# Shaping a minibinder against a lipoyl-binding domain protein

The target, a lipoyl-binding domain-containing protein from Acidobacteriota: MAIEEGAIATILRVPKSGGIPTTKVRVVRWFKKEGSKVTQGEPVVELETDKVNYELDSPAAGILLKIVAAVDAEVPVGDPLGCIGRLGETLPEF

The starting binder, 86 residues long: SNLPPFSKKEAKKIADILRKLGEPEVAEKVLELANYSAEVQKNALANHYADARKEGTMSEDGLKALKDFLREKFGGDEEVIEILNN

Predicted structure:
């Protein structure tokens, strides 16, 4: 049992785009299912702004433990899309 | 498919079986997975089963117990069944 030592799963958030104010994005598709292994830097979700689509990379290696924002959800900048971690890590509040 | 997650009670039942079969690590994994969605449960366990079968890290009795549990709970999911039958 390796886990509940205060470790907290990593929240995947909508990043602030450089330069141009974007207030929200739409989730176009997830490249990974909940429960899939992901590596750091691996694209996990495609997001649409009013100008372009882009792929968001995982900030951490682990398991995609939860998808908070379903396909077609509109998500403000800074808000959670999901979380990545190891089994037994504390899930953040969303 | 929208199959229901297994419960903590169900996880404890299979975890107890797995421990008796000498598989305490996968038993603990199943107990932890009871805290997650059905999608996490099925994908994490089915992939663990496939990895363990390929790598020989679980006994045949342990693999059969895990396979039977996955079939019982997620046998309506084609991807799970495909993994279990390979």
């Amino acid at each position: 049992m390796a886990i509940e030592e205060g470790a907290i799963a990593t929240i995947l958030r909508v990043p602030k785009s450089g330069g141009i104010p974007t207030t929200k994005v739409r989730v176009v598709r997830w490249f990974k299912k909940e429960g899939s292994k992901v590596t750091q830097g691996e694209p996990v979700v495609e997001l649409e702004t009013d100008k372009v689509n882009y792929e968001l990379d995982s900030p951490a290696a682990g398991i995609l433990l939860k998808i908070v924002a379903a396909v077609d959800a509109e998500v403000p900048v800074g808000d959670p899309l999901g979380c990545i971690g190891r089994l037994g890590e504390t899930l953040p509040e969303f | 498919s929208n199959l229901p997650p297994f419960s903590k009670k169900e996880a404890k039942k299979i975890a107890d079986i797995l421990r008796k079969l000498g598989e305490p690590e996968v038993a603990e994994k199943v107990l932890e997975l009871a805290n997650y969605s059905a999608e996490v449960q099925k994908n994490a366990l089915a992939n663990h089963y496939a990895d363990a079968r390929k790598e020989g890290t679980m006994s045949e009795d342990g693999l059969k117990a895990l396979k039977d549990f996955l079939r019982e709970k997620f046998g309506g999911d084609e991807e799970v069944i495909e993994i279990l039958n390979n």

The site combines a polar target loop, K33 to K37, with a hydrophobic patch at target L65 and L87. The binder's helix 3 follows the polar loop, helix 2 and Y36 cover the patch, and helix 5 reaches target K33. Every structure and effect here is computed, and none has been confirmed by experiment.

All mutations are in the binder, and each design is compared with the working design, the best so far.

## Around target E34 and G35

What happens with E to D at position 32 and V to I at position 40? The design is predicted to bind worse. Binder E32 originally rests against target G88, and V40 against target E34, G35 and L65. The mutant cannot be placed reliably, so neither the shorter acid nor the bulkier hydrophobe can be singled out.

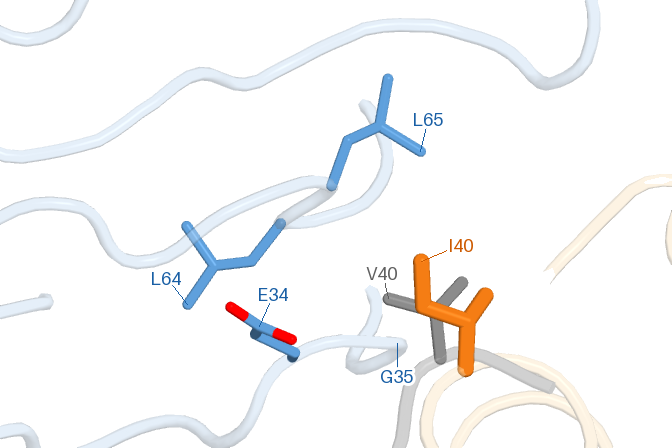
V to I at position 40 near target E34, G35 and L65, with the old side chain gray, the new one orange and target residues blue. These views use one predicted model apiece and draw its polar contacts as dashes; the discussion ignores those that don't recur across predictions.

How about E to T at position 39, in helix 3? The predicted effect is negative. Binder E39 lies against target E34 despite their like charges. Threonine may be too short to keep that contact, though its placement is uncertain.

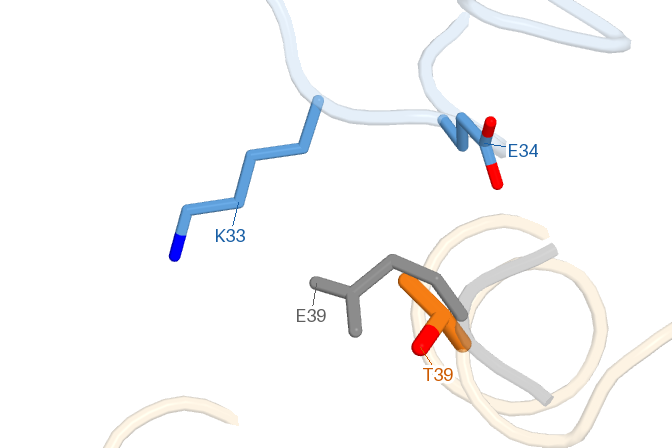
E to T at position 39, beside target K33 and E34.

What follows from V to R at position 40 with E to I at position 79? Predicted binding weakens. A long, charged side chain replaces the valine beside target L65, and the acid paired with target K33 disappears. Either could hurt, and no dependable structure emerges.

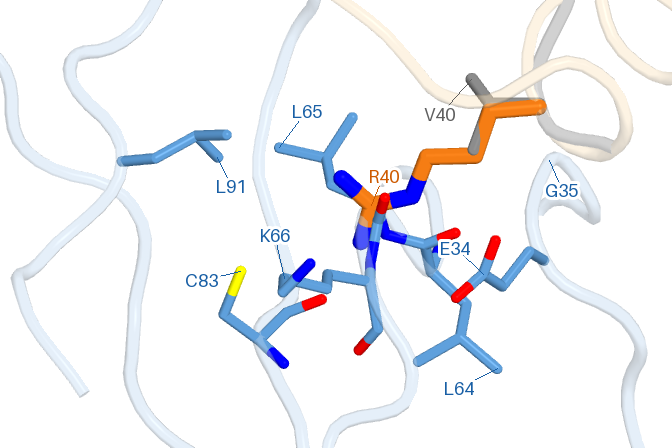
V to R at position 40, overlaid on the earlier pose near target E34, G35 and L65.

What do E to K at position 39 and D to Q at position 51 do? Their predicted effect is negative. Lysine might attract target E34, but glutamine cannot keep binder D51's salt bridge to target K37. The binding geometry is too uncertain to show either effect.

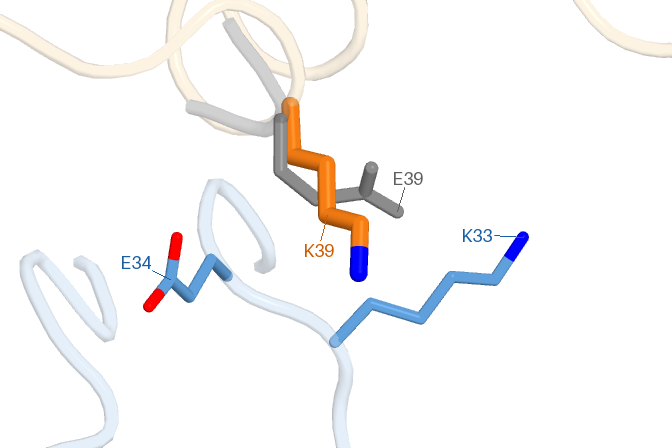
E to K at position 39, beside target K33 and E34.

And L to V at position 33 with V to M at position 40? This design is predicted to bind worse. It shortens a helix 2 side chain that touches target L87 and lengthens one that touches target L65. Both stay hydrophobic, suggesting that shape matters, but there is no trustworthy pose to check.

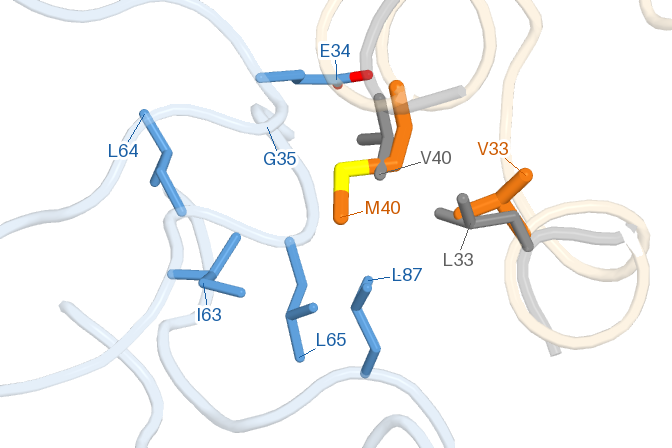
L to V at position 33 and V to M at position 40, with target G35, L65 and L87.

## Facing the target's lysines

How does N to E at position 47 fare? It is predicted to bind better. In helix 3, N47 has no stable contact, whereas E47 lies against target K37 and hydrogen-bonds to its backbone, probably thanks to its longer reach. Binder E32, N43 and A44 gain contacts with target L87, K33 and G35 respectively, while binder E39 loosens from target E34. E47 joins the working design.

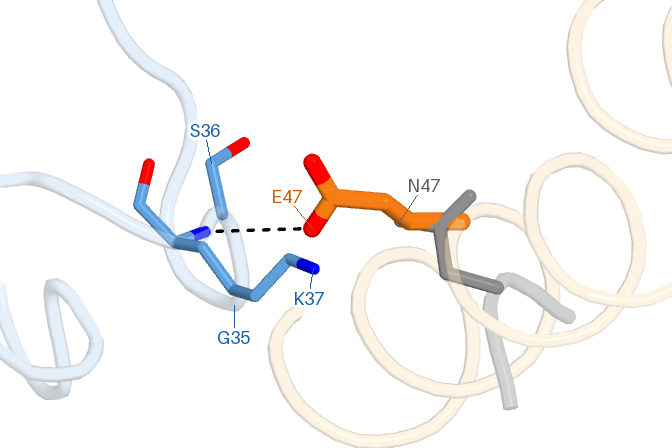
N to E at position 47, with target G35, S36 and K37.

What comes of D to T at position 51 with E to K at position 79? The predicted effect is strongly negative. The acids that pair with target K37 and K33 both go, and the new lysine may repel target K33. With no reliable pose, this remains an inference.

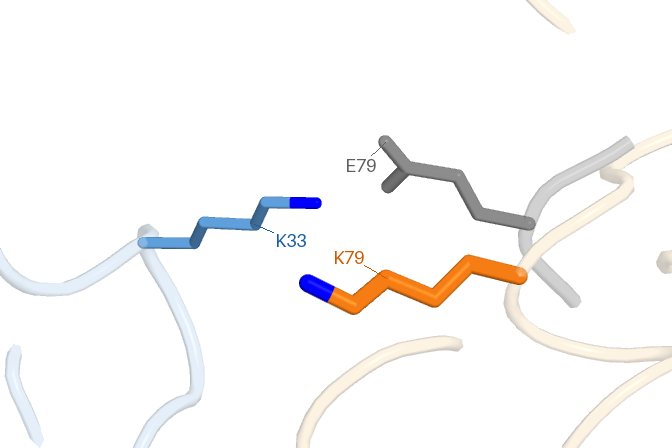
E to K at position 79, beside target K33.

What about D to I at position 51 alone? The design is predicted to bind worse. Isoleucine makes no lasting contact in place of the salt bridge to target K37, and binder E47 stops leaning on that lysine. An acid seems better suited to this charged neighbour.

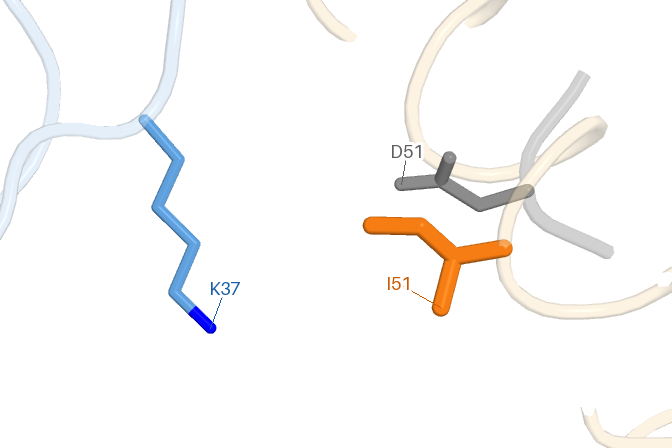
D to I at position 51, beside target K37.

## The leucine patch and the binder's N-terminal loop

What does E to L at position 32 bring? The design is predicted to bind far better. Both side chains reach from helix 2 to target L87, so the partner is unchanged. The likely gain is chemical: leucine covers a hydrophobic surface without the cost of drawing a charge out of water. L32 is carried forward with E47.

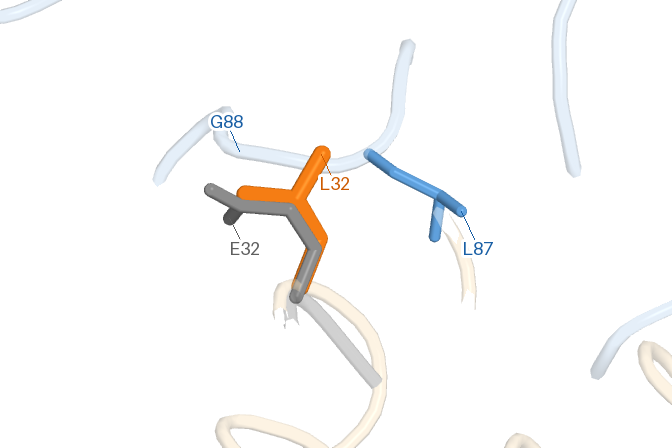
E to L at position 32, with target L87 and G88.

How does the binder respond to Y to F at position 36, in the loop after helix 2? The predicted effect is negative. Tyrosine covers target L65 and L87 and hydrogen-bonds to the backbone of target G88 and E89. Phenylalanine keeps both leucines and adds target L91, but lacks the hydroxyl and loses those bonds, which probably anchor the ring. Binder K29 also slips from target L87, and V40 from target L65.

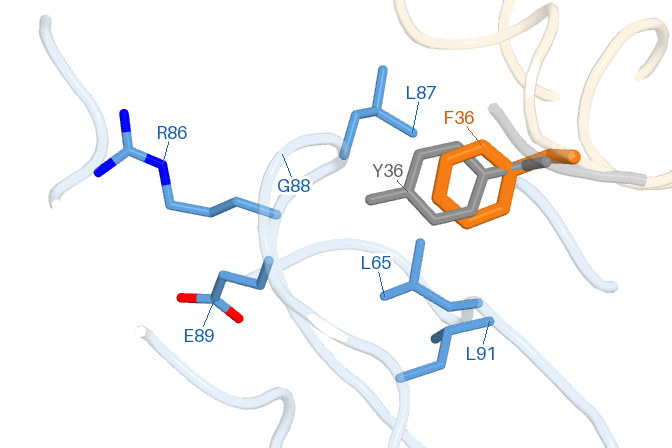
Y to F at position 36, among target L65, L87, G88, E89 and L91.

And P to K at position 4? Predicted binding is about the same. Neither residue in this loop holds a contact with the target, which probably explains the indifference.

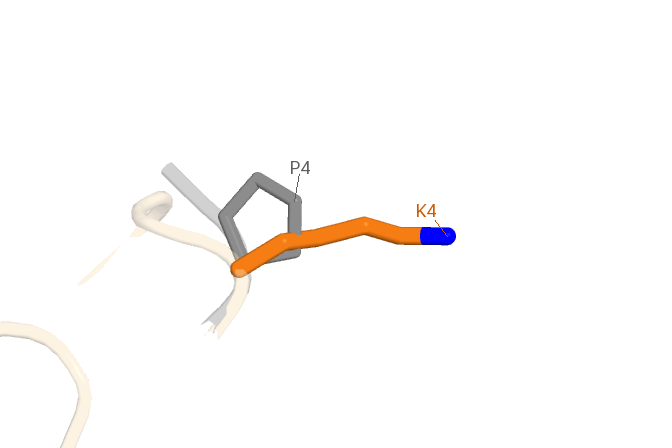
P to K at position 4, with no target residue close enough to draw.

## Between the polar loop and the leucines

What happens with N to T at position 43, in helix 3? The predicted effect is roughly neutral. Both small polar residues touch target G35 and hydrogen-bond to the backbone of target E34, while packing shifts from target K33 to E34. Binder E47 gains a hydrogen bond to target S36 and binder A44 leaves target G35, perhaps an even trade. The working design keeps N43.

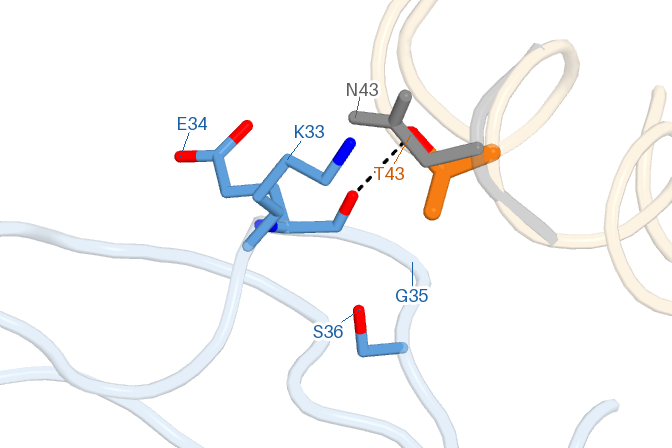
N to T at position 43, along target K33 to S36.

How do N to I at position 43 and D to S at position 51 fare? The design is predicted to bind far worse. Isoleucine touches target G35 and S36 but cannot supply the hydrogen bond to target E34. Position 51 now lacks a persistent contact with either side chain, which points toward position 43 without isolating it. Binder K29 also leaves target L87, and Y36 loses its bond to target E89. New contacts from binder E47 to target S36 and E79 to target K33 apparently do not compensate.

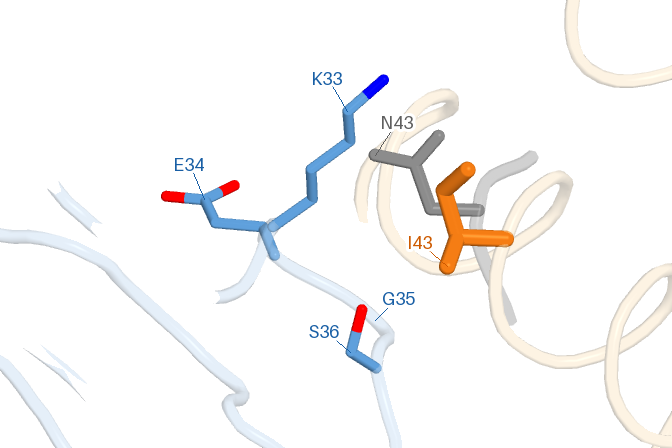
N to I at position 43, along target K33 to S36.

What about Y to R at position 36? Predicted binding declines. Arginine still touches target L65 and bonds to the backbone of target L87 and E89, but gives up the packing against L87 and the bond to G88. A flexible, charged chain seems a poor substitute for the ring.

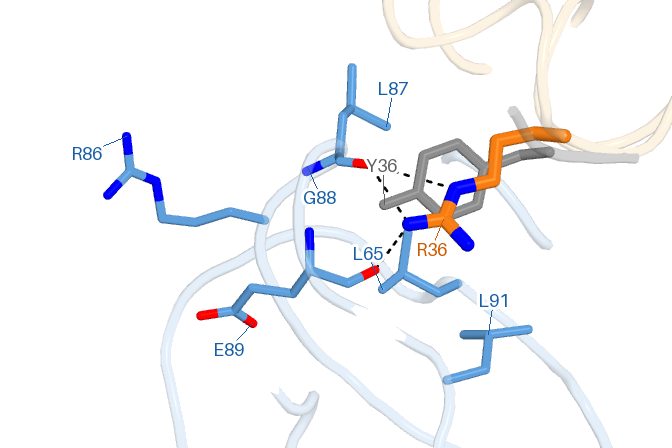
Y to R at position 36, among target L65, L87, G88 and E89.

What follows from L to I at position 33 with V to I at position 40? The predicted effect is strongly negative. Both positions keep their partners, and binder Y36 loses its hydrogen bond to target E89. The new shapes may nudge the tyrosine, but the contacts hardly explain so large a drop.

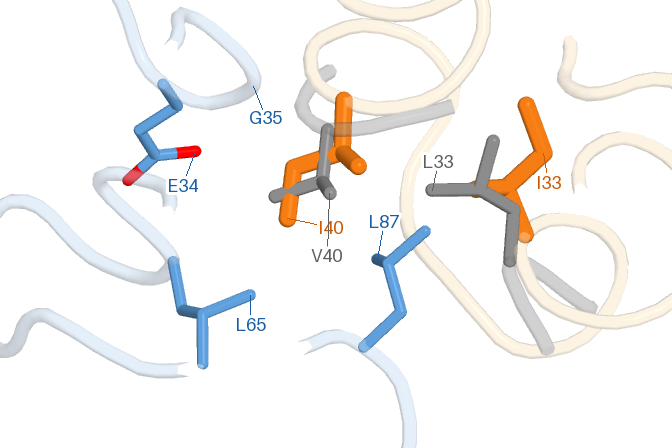
L to I at position 33 and V to I at position 40, with target E34, G35, L65 and L87.

And N to R at position 43? It is predicted to bind worse. Arginine preserves the bond to target E34 and also reaches target S36, but brings positive charge close to target K33, while binder A44 loses target G35. Repulsion is a plausible cause, since neutral threonine loses that same contact without penalty.

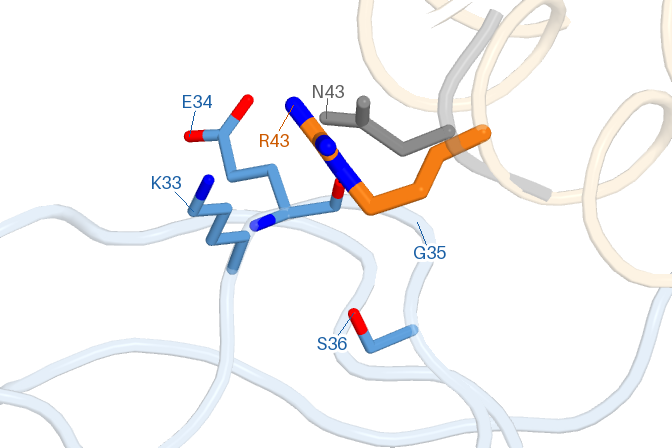
N to R at position 43, along target K33 to S36.

What do V to E at position 40 and E to Q at position 47 produce? Predicted binding falls sharply. An acid replaces the valine between target E34 and L65, and the residue bonded to the backbone of target K37 loses its charge. Both could contribute, but the complex is too uncertain to tell.

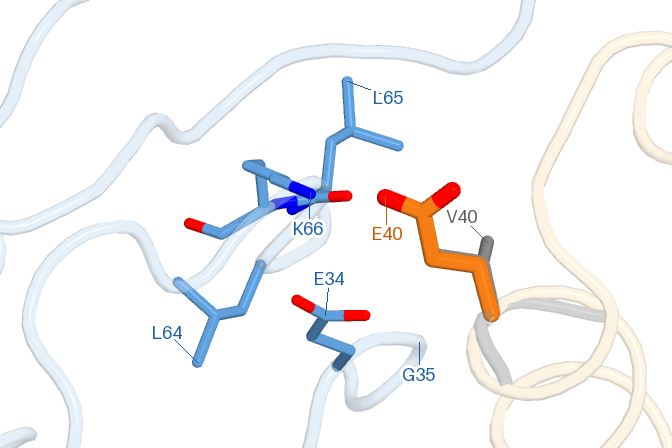
V to E at position 40, overlaid on the earlier pose near target E34, G35 and L65.

How about K to M at position 29 with E to T at position 39? The design is predicted to bind better. In helix 2, K29 rests on target L87, which methionine only grazes, and position 39 merely brushes target E34 before and after. These contacts do not explain the gain. T39 alone is unfavorable in the starting binder, but the background has changed, so M29 cannot take sole credit. Both mutations enter the working design.

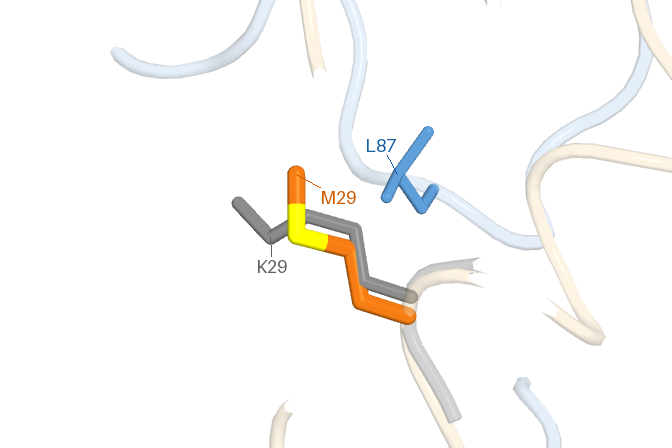
K to M at position 29, beside target L87.

## The whole interface

The best design carries M29, L32, T39 and E47. It has a confidently modelled interface and is predicted to bind far better than the start.

Its sequence: SNLPPFSKKEAKKIADILRKLGEPEVAEMVLLLANYSATVQKNALAEHYADARKEGTMSEDGLKALKDFLREKFGGDEEVIEILNN

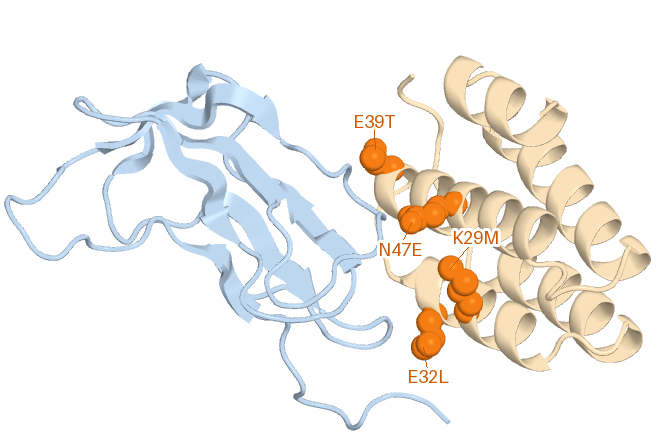
The final complex, with the target pale blue, the binder pale orange and side chains that differ from the start as orange spheres.

At the hydrophobic patch, the predictions favor leucines at binder positions 32 and 33 against target L87, and a tyrosine at 36 that both covers the target's leucines and bonds to its backbone. Valine is the safest choice at 40, although every replacement comes with a second mutation.

Along the polar loop, they favor a small, neutral hydrogen-bond donor at binder position 43, asparagine or threonine, and glutamate at 47 to reach the backbone of target K37. They also favor keeping binder D51, despite its variable contact, and, on evidence from paired mutations only, E79 opposite target K33. They argue against positive charge near target K33, added bulk or charge at position 40, and giving up hydrogen bonds to the target's backbone for hydrophobic contact alone.